Client: I have a 70-residue minibinder for the probable chemoreceptor glutamine deamidase CheD from Fictibacillus. How does it sit?

Target: MDVKTVKIGLSELGFGAGSTVLRTTGLGSCVGLVLYDADKKLSGMAHIMLPHSSLARSREINEAKYADTAIKRLVFGLEEMGSRRKALRAKIAGGAEMFQMVDQSYAMRIGPRNVEAIKSGLKEWEIPLIAEHTGGSKGRTIEFDTDTCELQIKIVHQGELVI

Starting design: DEEREERREEIMSIRAYFMQVAEILEKKFPPETAKAKIRTIFEQHLEYMEEQGYDEELIEFVRAAVEALQ

Folding the sequences together gives this model.
């Protein structure tokens, strides 16, 4: 049976079921967030760029771009697909600091801010964070297998691992 | 091939980073002030990347972004 791959771009989110793989790349300071239901084999992935929707310049915001709105969108989307909120689990990867020597203020430490915001949001939604691969200085590409709930992480110039 | 895929990831990560910086500053400051601050930060990053010997393709990408802010 062929595995279906859904590609998630910057500031996007998408969903999978069964033997679907969710994939995103370009996770430097961005964070890839996966919410999933292992029993129903449902998943959602967001490529989060910024920590809070208060950073949006317009009233019509891209909800996938910000941690607070992206978590909400993933939760509601998975519930619409048949998941229960208490069944949801999370895995995250990304949040690197590729330019530490240049970007010294906390306001410009975007990776750590994204990770912190996502963890705070997950706690607020009472969604367990099962595994993470965050920080560091290298970008990542990730693939989430909805059937196995494994998150494969490819780290630029370093190889890959599964969490 | 795998080397080209890694290069695309690197470019996308760097592009996303500069978009993140621009959005933060554009929210915080009036348009002309934000543009000046964004240009300054991009120039600092370009200088850092040149000093560290980043791949020329990545450097050229950032240089073009700085020039677009002139």
């Amino acid at each position: 049976m062929d595995v279906k791959t859904v590609k998630i771009g910057l500031s996007e989110l998408g969903f999978g079921a069964g033997s679907t793989v969710l994939r995103t790349t370009g996770l430097g300071s961005c964070v890839g967030l996966v919410l999933y239901d292992a029993d129903k084999k449902l998943s959602g992935m967001a490529h989060i760029m910024l920590p809070h929707s208060s950073l949006a310049r317009s009233r019509e915001i891209n909800e996938a771009k910000y941690a607070d709105t992206a978590i909400k969108r993933l939760v509601f989307g998975l519930e619409e697909m048949g998941s229960r909120r208490k069944a949801l689990r999370a895995k995250i990867a990304g949040g690197a600091e590729m330019f530490q020597m240049v970007d010294q203020s906390y306001a410009m430490r975007i990776g750590p801010r994204n990770v912190e915001a996502i963890k705070s949001g997950l706690k607020e939604w009472e969604i367990p964070l099962i595994a993470e691969h965050t920080g560091g200085s290298k970008g990542r590409t990730i693939e989430f297998d909805t059937d196995t709930c494994e998150l494969q992480i490819k780290i630029v110039h370093q190889g890959e691992l599964v969490i | 091939d795998e080397e080209r895929e890694e290069r695309r990831e690197e470019i996308m990560s760097i592009r996303a980073y500069f978009m993140q910086v621009a959005e933060i500053l554009e929210k915080k400051f009036p348009p002309e002030t934000a543009k000046a601050k964004i240009r300054t930060i991009f120039e600092q990053h370009l200088e850092y990347m040149e000093e560290q010997g980043y791949d020329e393709e990545l450097i050229e990408f950032v240089r073009a972004a700085v020039e677009a802010l002139q």

Consultant: All structures and outcomes here are computed, and none has been tested experimentally. The binder's first helix lies along the target. Its early glutamates meet target R23, R140 and H157, its middle covers target G26, M98, L50 and I110, and its far end reaches target R57 and K65. The second helix rests against the target loop carrying F99.

Client: What does Y17L+E23K do?

Consultant: It brings a large predicted loss. Binder Y17 lay against target M98, F99 and I110 and hydrogen-bonded to D103, while binder E23 paired with target K65. The variant has no reliable placement, so a lost ring and a reversed charge are only plausible causes.

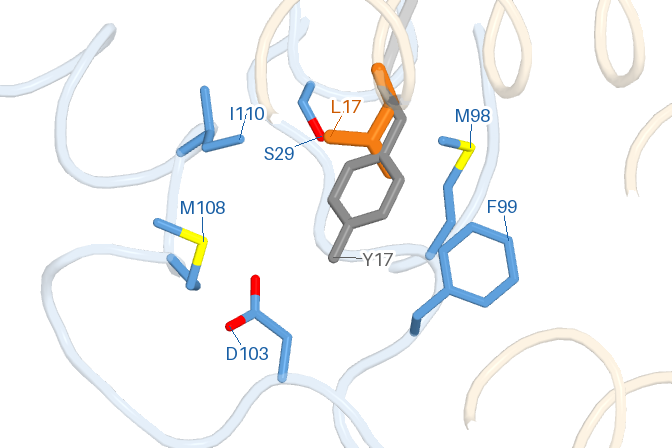
Y17L is overlaid on the earlier pose near target M98, F99 and I110, with the old side chain gray, the new one orange and target residues blue. Only one of the repeated predictions is pictured each time, with dashes for its possible hydrogen bonds; the text counts only contacts that most of the models share.

Client: And E5S+E10L+S13E+R15H?

Consultant: This variant is inferior by the score. Binder S5 loses the salt bridge to target R23, and binder L10 the hydrogen bond to target H157. Glutamate at 13 still touches target G26 and G28 but lacks serine's bonds to their backbone. Any of these losses could matter, while position 15 makes no lasting contact either way.

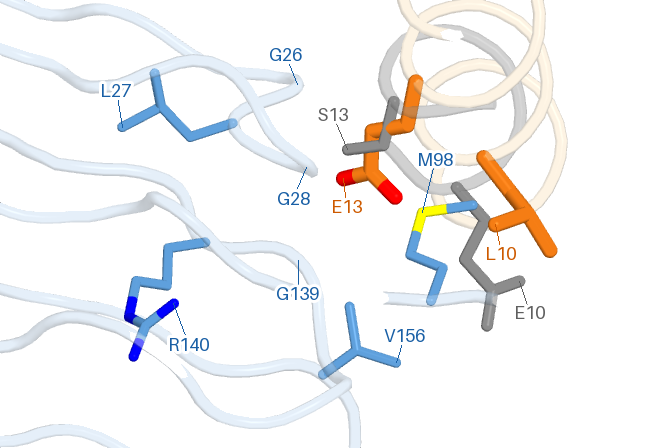
S13E and E10L are shown with target G26, G28, M98 and V156.

Client: What about shortening two acids, E6D+E23D?

Consultant: That comes out ahead in the prediction and becomes the current lead. Binder D6 keeps its hydrogen bonds to target H157 and adds contact with V156 and a salt bridge to K154. Binder D23 now pairs with target R57 as well as K65. The shorter side chains seem to place their charges better, though their shares cannot be separated.

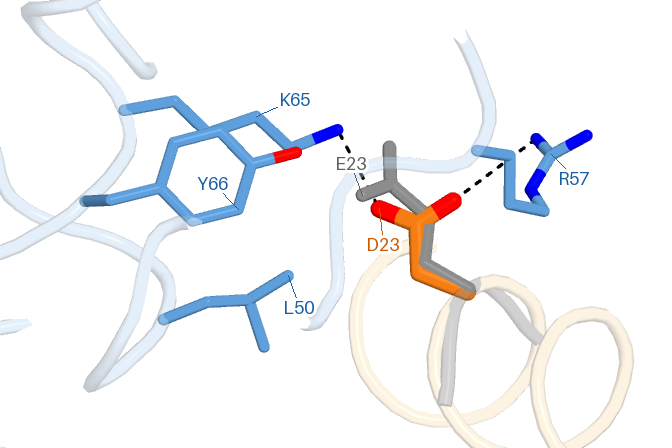
E23D is shown with target L50, R57 and K65.

Client: How does M12R+S13A+Q44K+Y48H compare?

Consultant: It scores about level, so the current lead stays. Binder R12 gives up methionine's packing on target L10, A13 loses serine's backbone bonds, and binder H48 leaves target F99 while keeping M101. Those contacts may be dispensable, or offset by new hydrogen bonds from binder E9 to target G26 and T141.

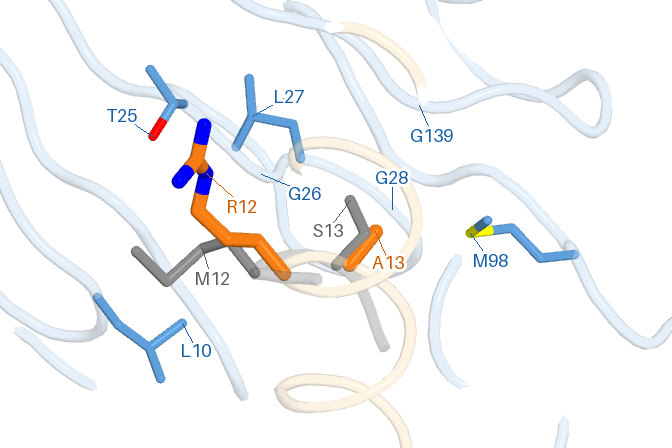
S13A and M12R are shown with target L10, T25, G26 and M98.

Client: Suppose we make E5S+Q20R+V21R+D23E.

Consultant: The variant falls far behind in the prediction, with no dependable pose. Binder Q20 bonded to the backbone of target M49 beside L50 and I110, and binder V21 touched target M108. Arginines probably suit this greasy surface poorly, but the acids at 5 and 23 change too.

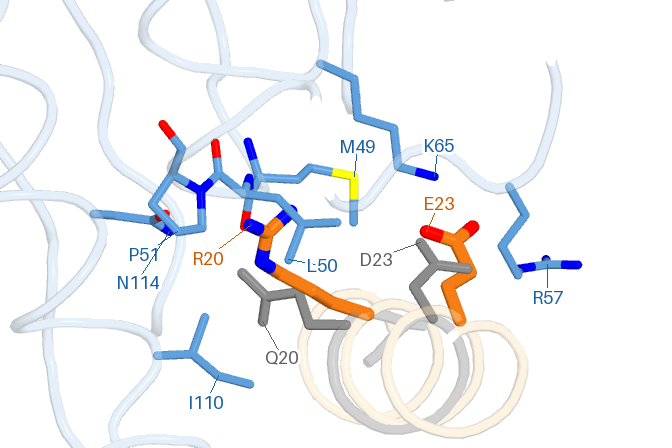
Q20R and D23E are overlaid on the earlier pose near target M49, L50, R57 and K65.

Client: What happens with I24V+K27E?

Consultant: There is a predicted loss. At binder position 24, valine keeps target I110 but trades L50 for M108. Binder K27 lay along target L55 and R57 and bonded to the backbone of A56, whereas glutamate retains only L55. It may lack the reach, and it cannot donate that hydrogen bond.

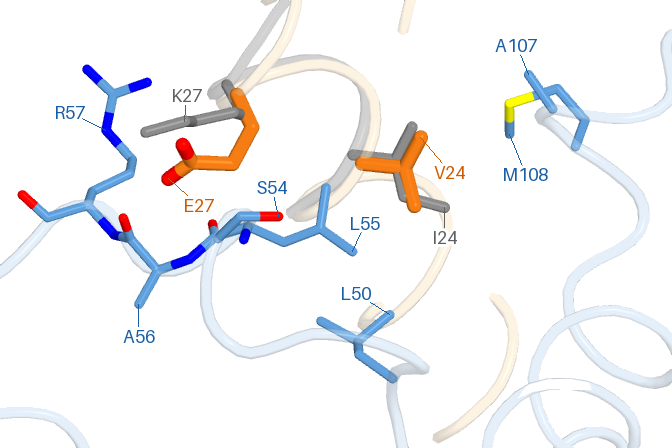
I24V and K27E are shown with target L50, L55, A56 and R57.

Client: And E9F+I24M?

Consultant: That is markedly inferior by the score. Binder E9 fitted among target G26, G139, R140 and V156, while phenylalanine touches only T25. Methionine at 24 keeps isoleucine's partners, so suspicion falls on a ring that may be too bulky for the site.

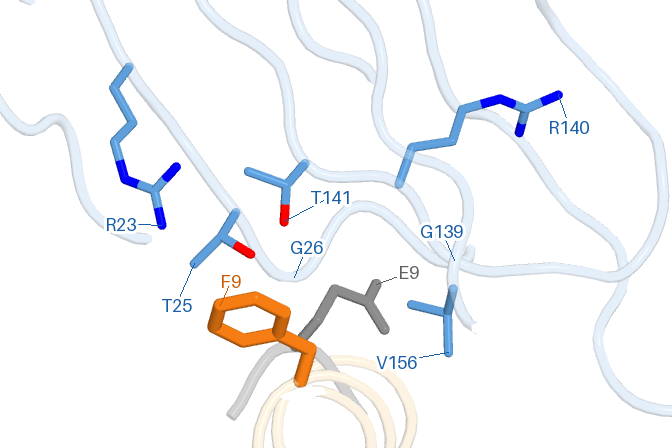
E9F is shown with target T25, G26, R140 and V156.

Client: Where does R15A+Y17L+Y48L+M49Q land?

Consultant: It lands far behind in the prediction. Binder L17 keeps target F99 but loses M98 and I110, and binder positions 48 and 49 both let go of target F99. Thinning the hydrophobic cover around that exposed ring is a likely cause.

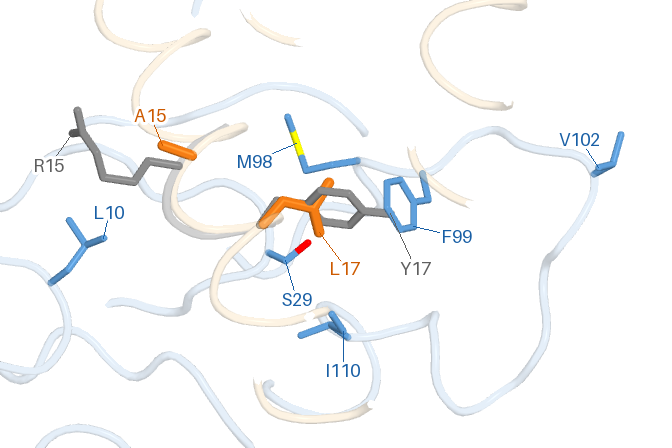
Y17L and R15A are shown with target L10, M98, F99 and I110.

Client: What about D6E+D23E+I24E+H45Q?

Consultant: The score ranks it below the current lead. Binder E6 only grazes target K154 and H157, and binder E23 loses target R57. Binder E24 gains a salt bridge to target R113 but leaves I110, while Q45 swaps target F99 for backbone bonds along that loop. The new polar contacts apparently fail to repay the losses.

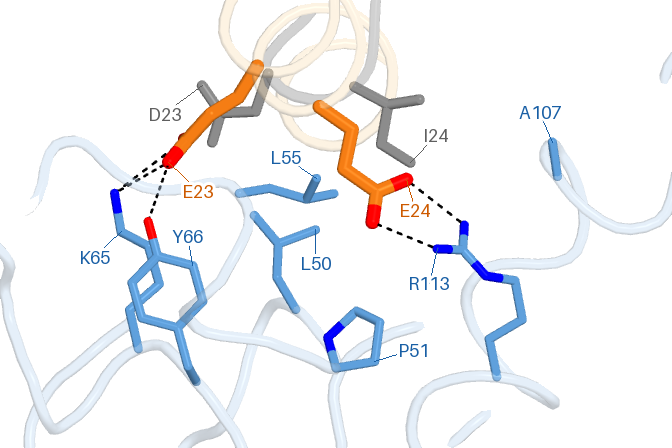
I24E and D23E are shown with target L50, K65, Y66 and R113.

Client: How does S13F+Q20M fare?

Consultant: It gives a large predicted loss. Binder F13 touches more of the target, including L27, G139 and V156, but loses serine's hydrogen bonds, and binder E9 loses its hold on target G26 and G139. Binder M20 cannot make glutamine's bond to the backbone of target M49. The extra contact may really be crowding.

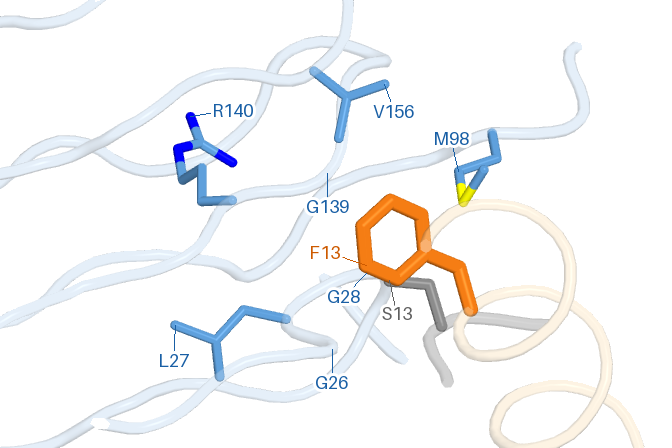
S13F is shown with target G26, L27, G28 and M98.

Client: And E9V+E26Y?

Consultant: This is superior by the score and becomes the current lead. Binder V9 touches only target V156, and binder Y26 rests on target R57 without the former salt bridge. Binder M12 gains target T25 and Y54 bonds to the backbone of target M98, while binder S13 loses its backbone bonds. The contacts do not clearly explain the gain, though a compact hydrophobe may suit position 9.

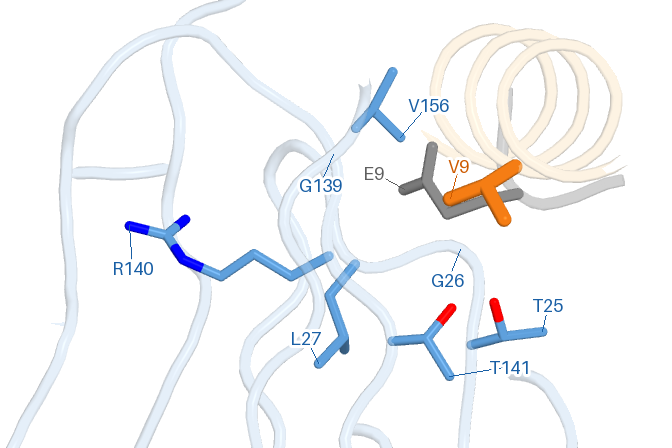
E9V is shown with target G26, R140 and V156.

Client: What does E3N+A16M do?

Consultant: It comes out behind in the prediction. Binder E3 only brushed target H157. Methionine at 16 extends beyond target L10 to C30 and M49, but binder Y17 loses target M98 and D23 loses target L50. The longer side chain may nudge the helix out of position.

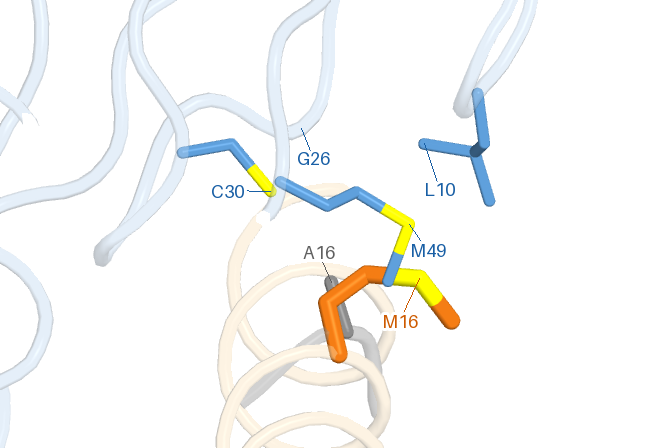
A16M is shown with target L10, C30 and M49.

Client: Suppose we make Y17W+Y26D+Y48F+M49H.

Consultant: The predicted loss is large. Binder W17 holds only target F99, losing M98, I110 and a hydrogen bond to Q104. Binder F48 leaves that loop and H49 scarcely reaches it. A restored salt bridge from binder D26 to target R57 does not rescue the variant.

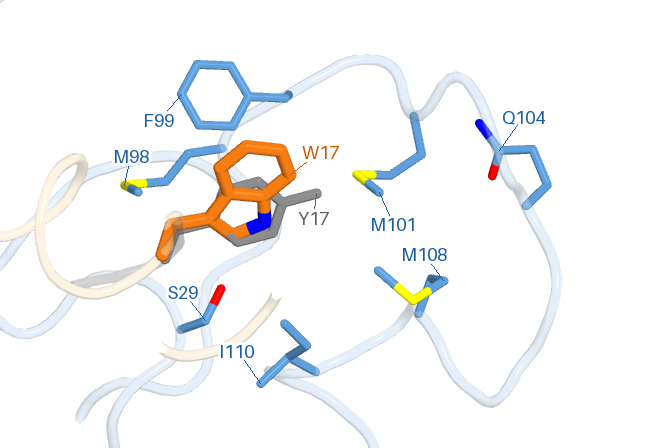
Y17W is shown with target M98, F99, Q104 and I110.

Client: What about E3D+D6E+E10P+Y54E?

Consultant: It is far inferior by the score, and its placement is uncertain. Binder D6 and E10 both bonded to target H157, and binder Y54 met target M98 and F99. Proline could disrupt the first helix as well as remove a hydrogen bond, but no mutation is isolated here.

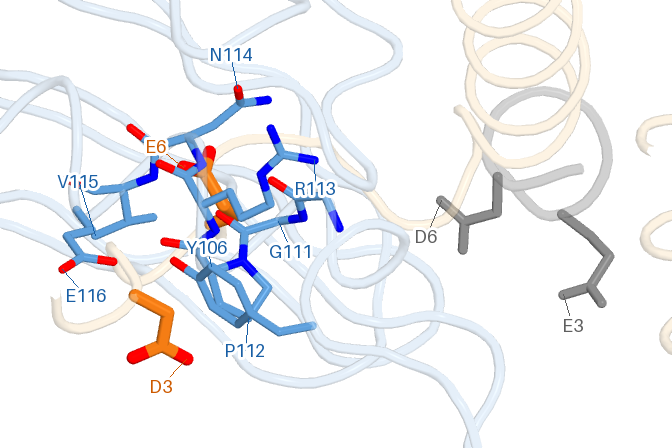
D6E and E3D are overlaid on the earlier pose, with target Y106, I110 and R113 drawn.

Client: And the aromatic set E10W+S13Y+V21W+D23Y?

Consultant: That comes out far behind in the prediction. Binder W10 leaves target V156 and H157 for M98 and F99, Y13 adds target G28, and W21 adds target I110. Binder Y23 forfeits the salt bridges, and D6 loses its bonds to target H157. The added bulk seems to displace useful polar contacts.

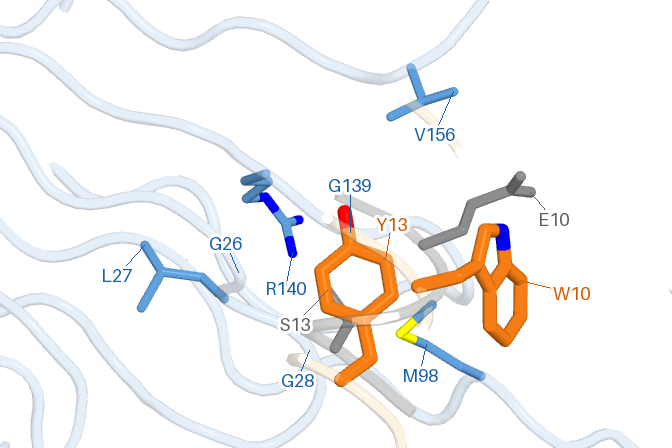
S13Y and E10W are shown with target G28, M98 and V156.

Client: How does V9H+M49F do?

Consultant: The prediction shows a steep loss. Binder H9 bonds to the backbone of target G26 and R140, and binder F49 still touches target F99. However, binder D6, E10 and Y17 each lose contact with the target. As with phenylalanine, a ring at 9 may unsettle its neighbours.

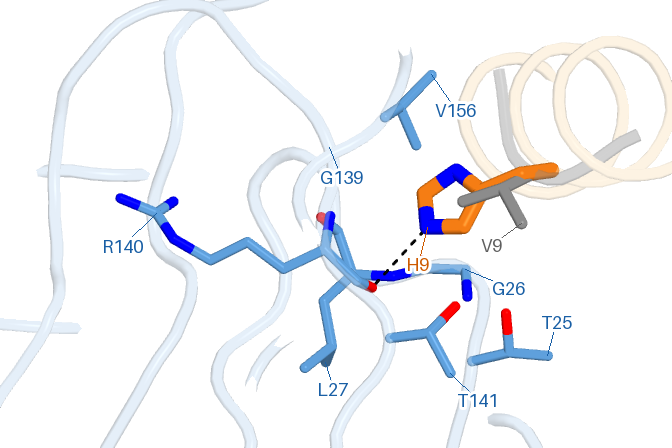
V9H is shown with target G26, G139, R140 and V156.

Client: What about S13A+Y26R+H45V+Y48H?

Consultant: This brings a predicted gain and becomes the current lead. Binder A13 touches target G26 as well as M98, V45 keeps target F99, and H48 keeps target M101. Binder I41 gains target V102, and K27 bonds to the backbone of target S54. Binder R26 sits against target R57 despite their like charges. S13A and Y48H also appeared in a level variant, so neither can simply take the credit.

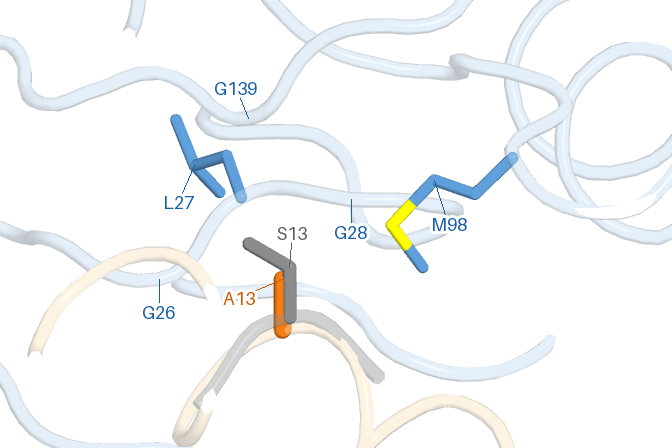
S13A is shown with target G26, G28 and M98.

Client: And Y17F+Q44N?

Consultant: The score is essentially unchanged, and the current lead stands. Binder F17 keeps target F99 and I110 but loses M98, and position 44 remains peripheral. The hydroxyl looks dispensable. Since the leucine and tryptophan variants lost I110 or a reliable pose, a six-membered ring may be the best fit.

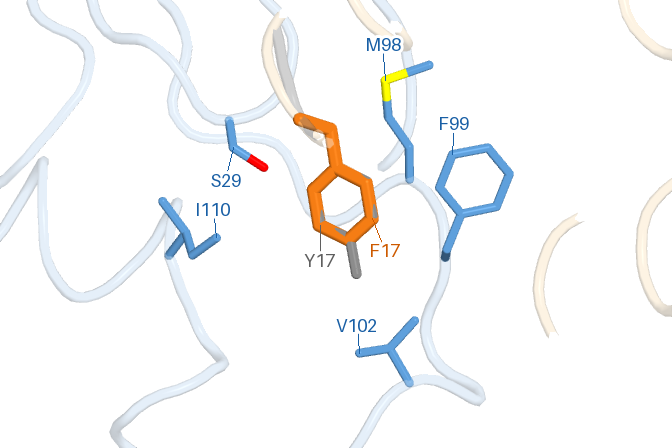
Y17F is shown with target M98, F99 and I110.

Client: What does E10R+A13K do?

Consultant: It is inferior by the score. Binder R10 loses glutamate's hold on target V156 and H157, while K13 spreads onto target L27 and G28. Binder E5 and D6 also lose contacts, suggesting that the start of the helix is loosened.

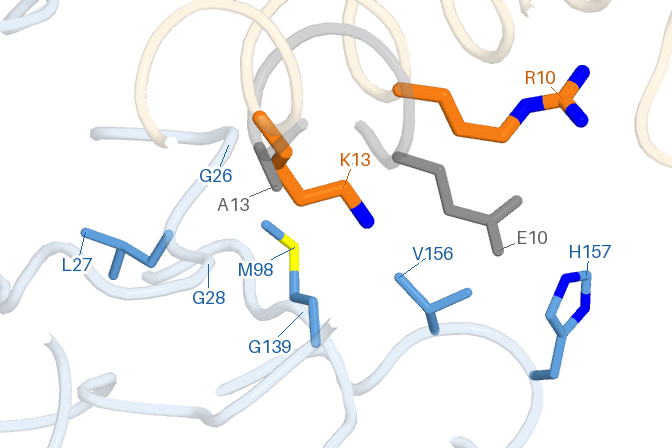
A13K and E10R are shown with target G26, G28, V156 and H157.

Client: Which design is best overall?

Consultant: It is the one carrying E6D+E9V+S13A+E23D+E26R+H45V+Y48H, which is far superior to the start by the score and has a confidently predicted interface.

Final design: DEEREDRRVEIMAIRAYFMQVADILRKKFPPETAKAKIRTIFEQVLEHMEEQGYDEELIEFVRAAVEALQ

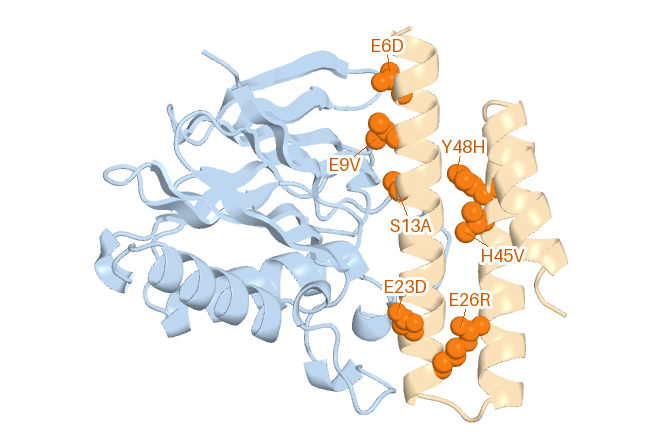
The final complex shows the target in pale blue, the binder in pale orange and the side chains changed from the start as orange spheres.

Client: So what does this target want from a binder?

Consultant: The predictions favor acids at both ends of the first helix: binder E5 at target R23, D6 and E10 at target H157, and D23 at target R57 and K65. Between them, they favor valine at 9, alanine or serine at 13 and alanine at 16, with tyrosine or phenylalanine at 17 against target F99 and I110.

Further along, they favor binder Q20 for the backbone of target M49, V21 and I24 for the hydrophobic patch of target L50, M108 and I110, and K27 for the backbone of target A56. Binder position 26 needs no salt bridge. On the second helix, binder V45 and M49 cover target F99.

The predictions argue against rings at binder position 9, large residues at 13, replacing E10, charges at 20, 21 or 24, and uncovering target F99. Because every variant combines mutations, these preferences are inferences from recurring patterns or, at some positions, from one comparison.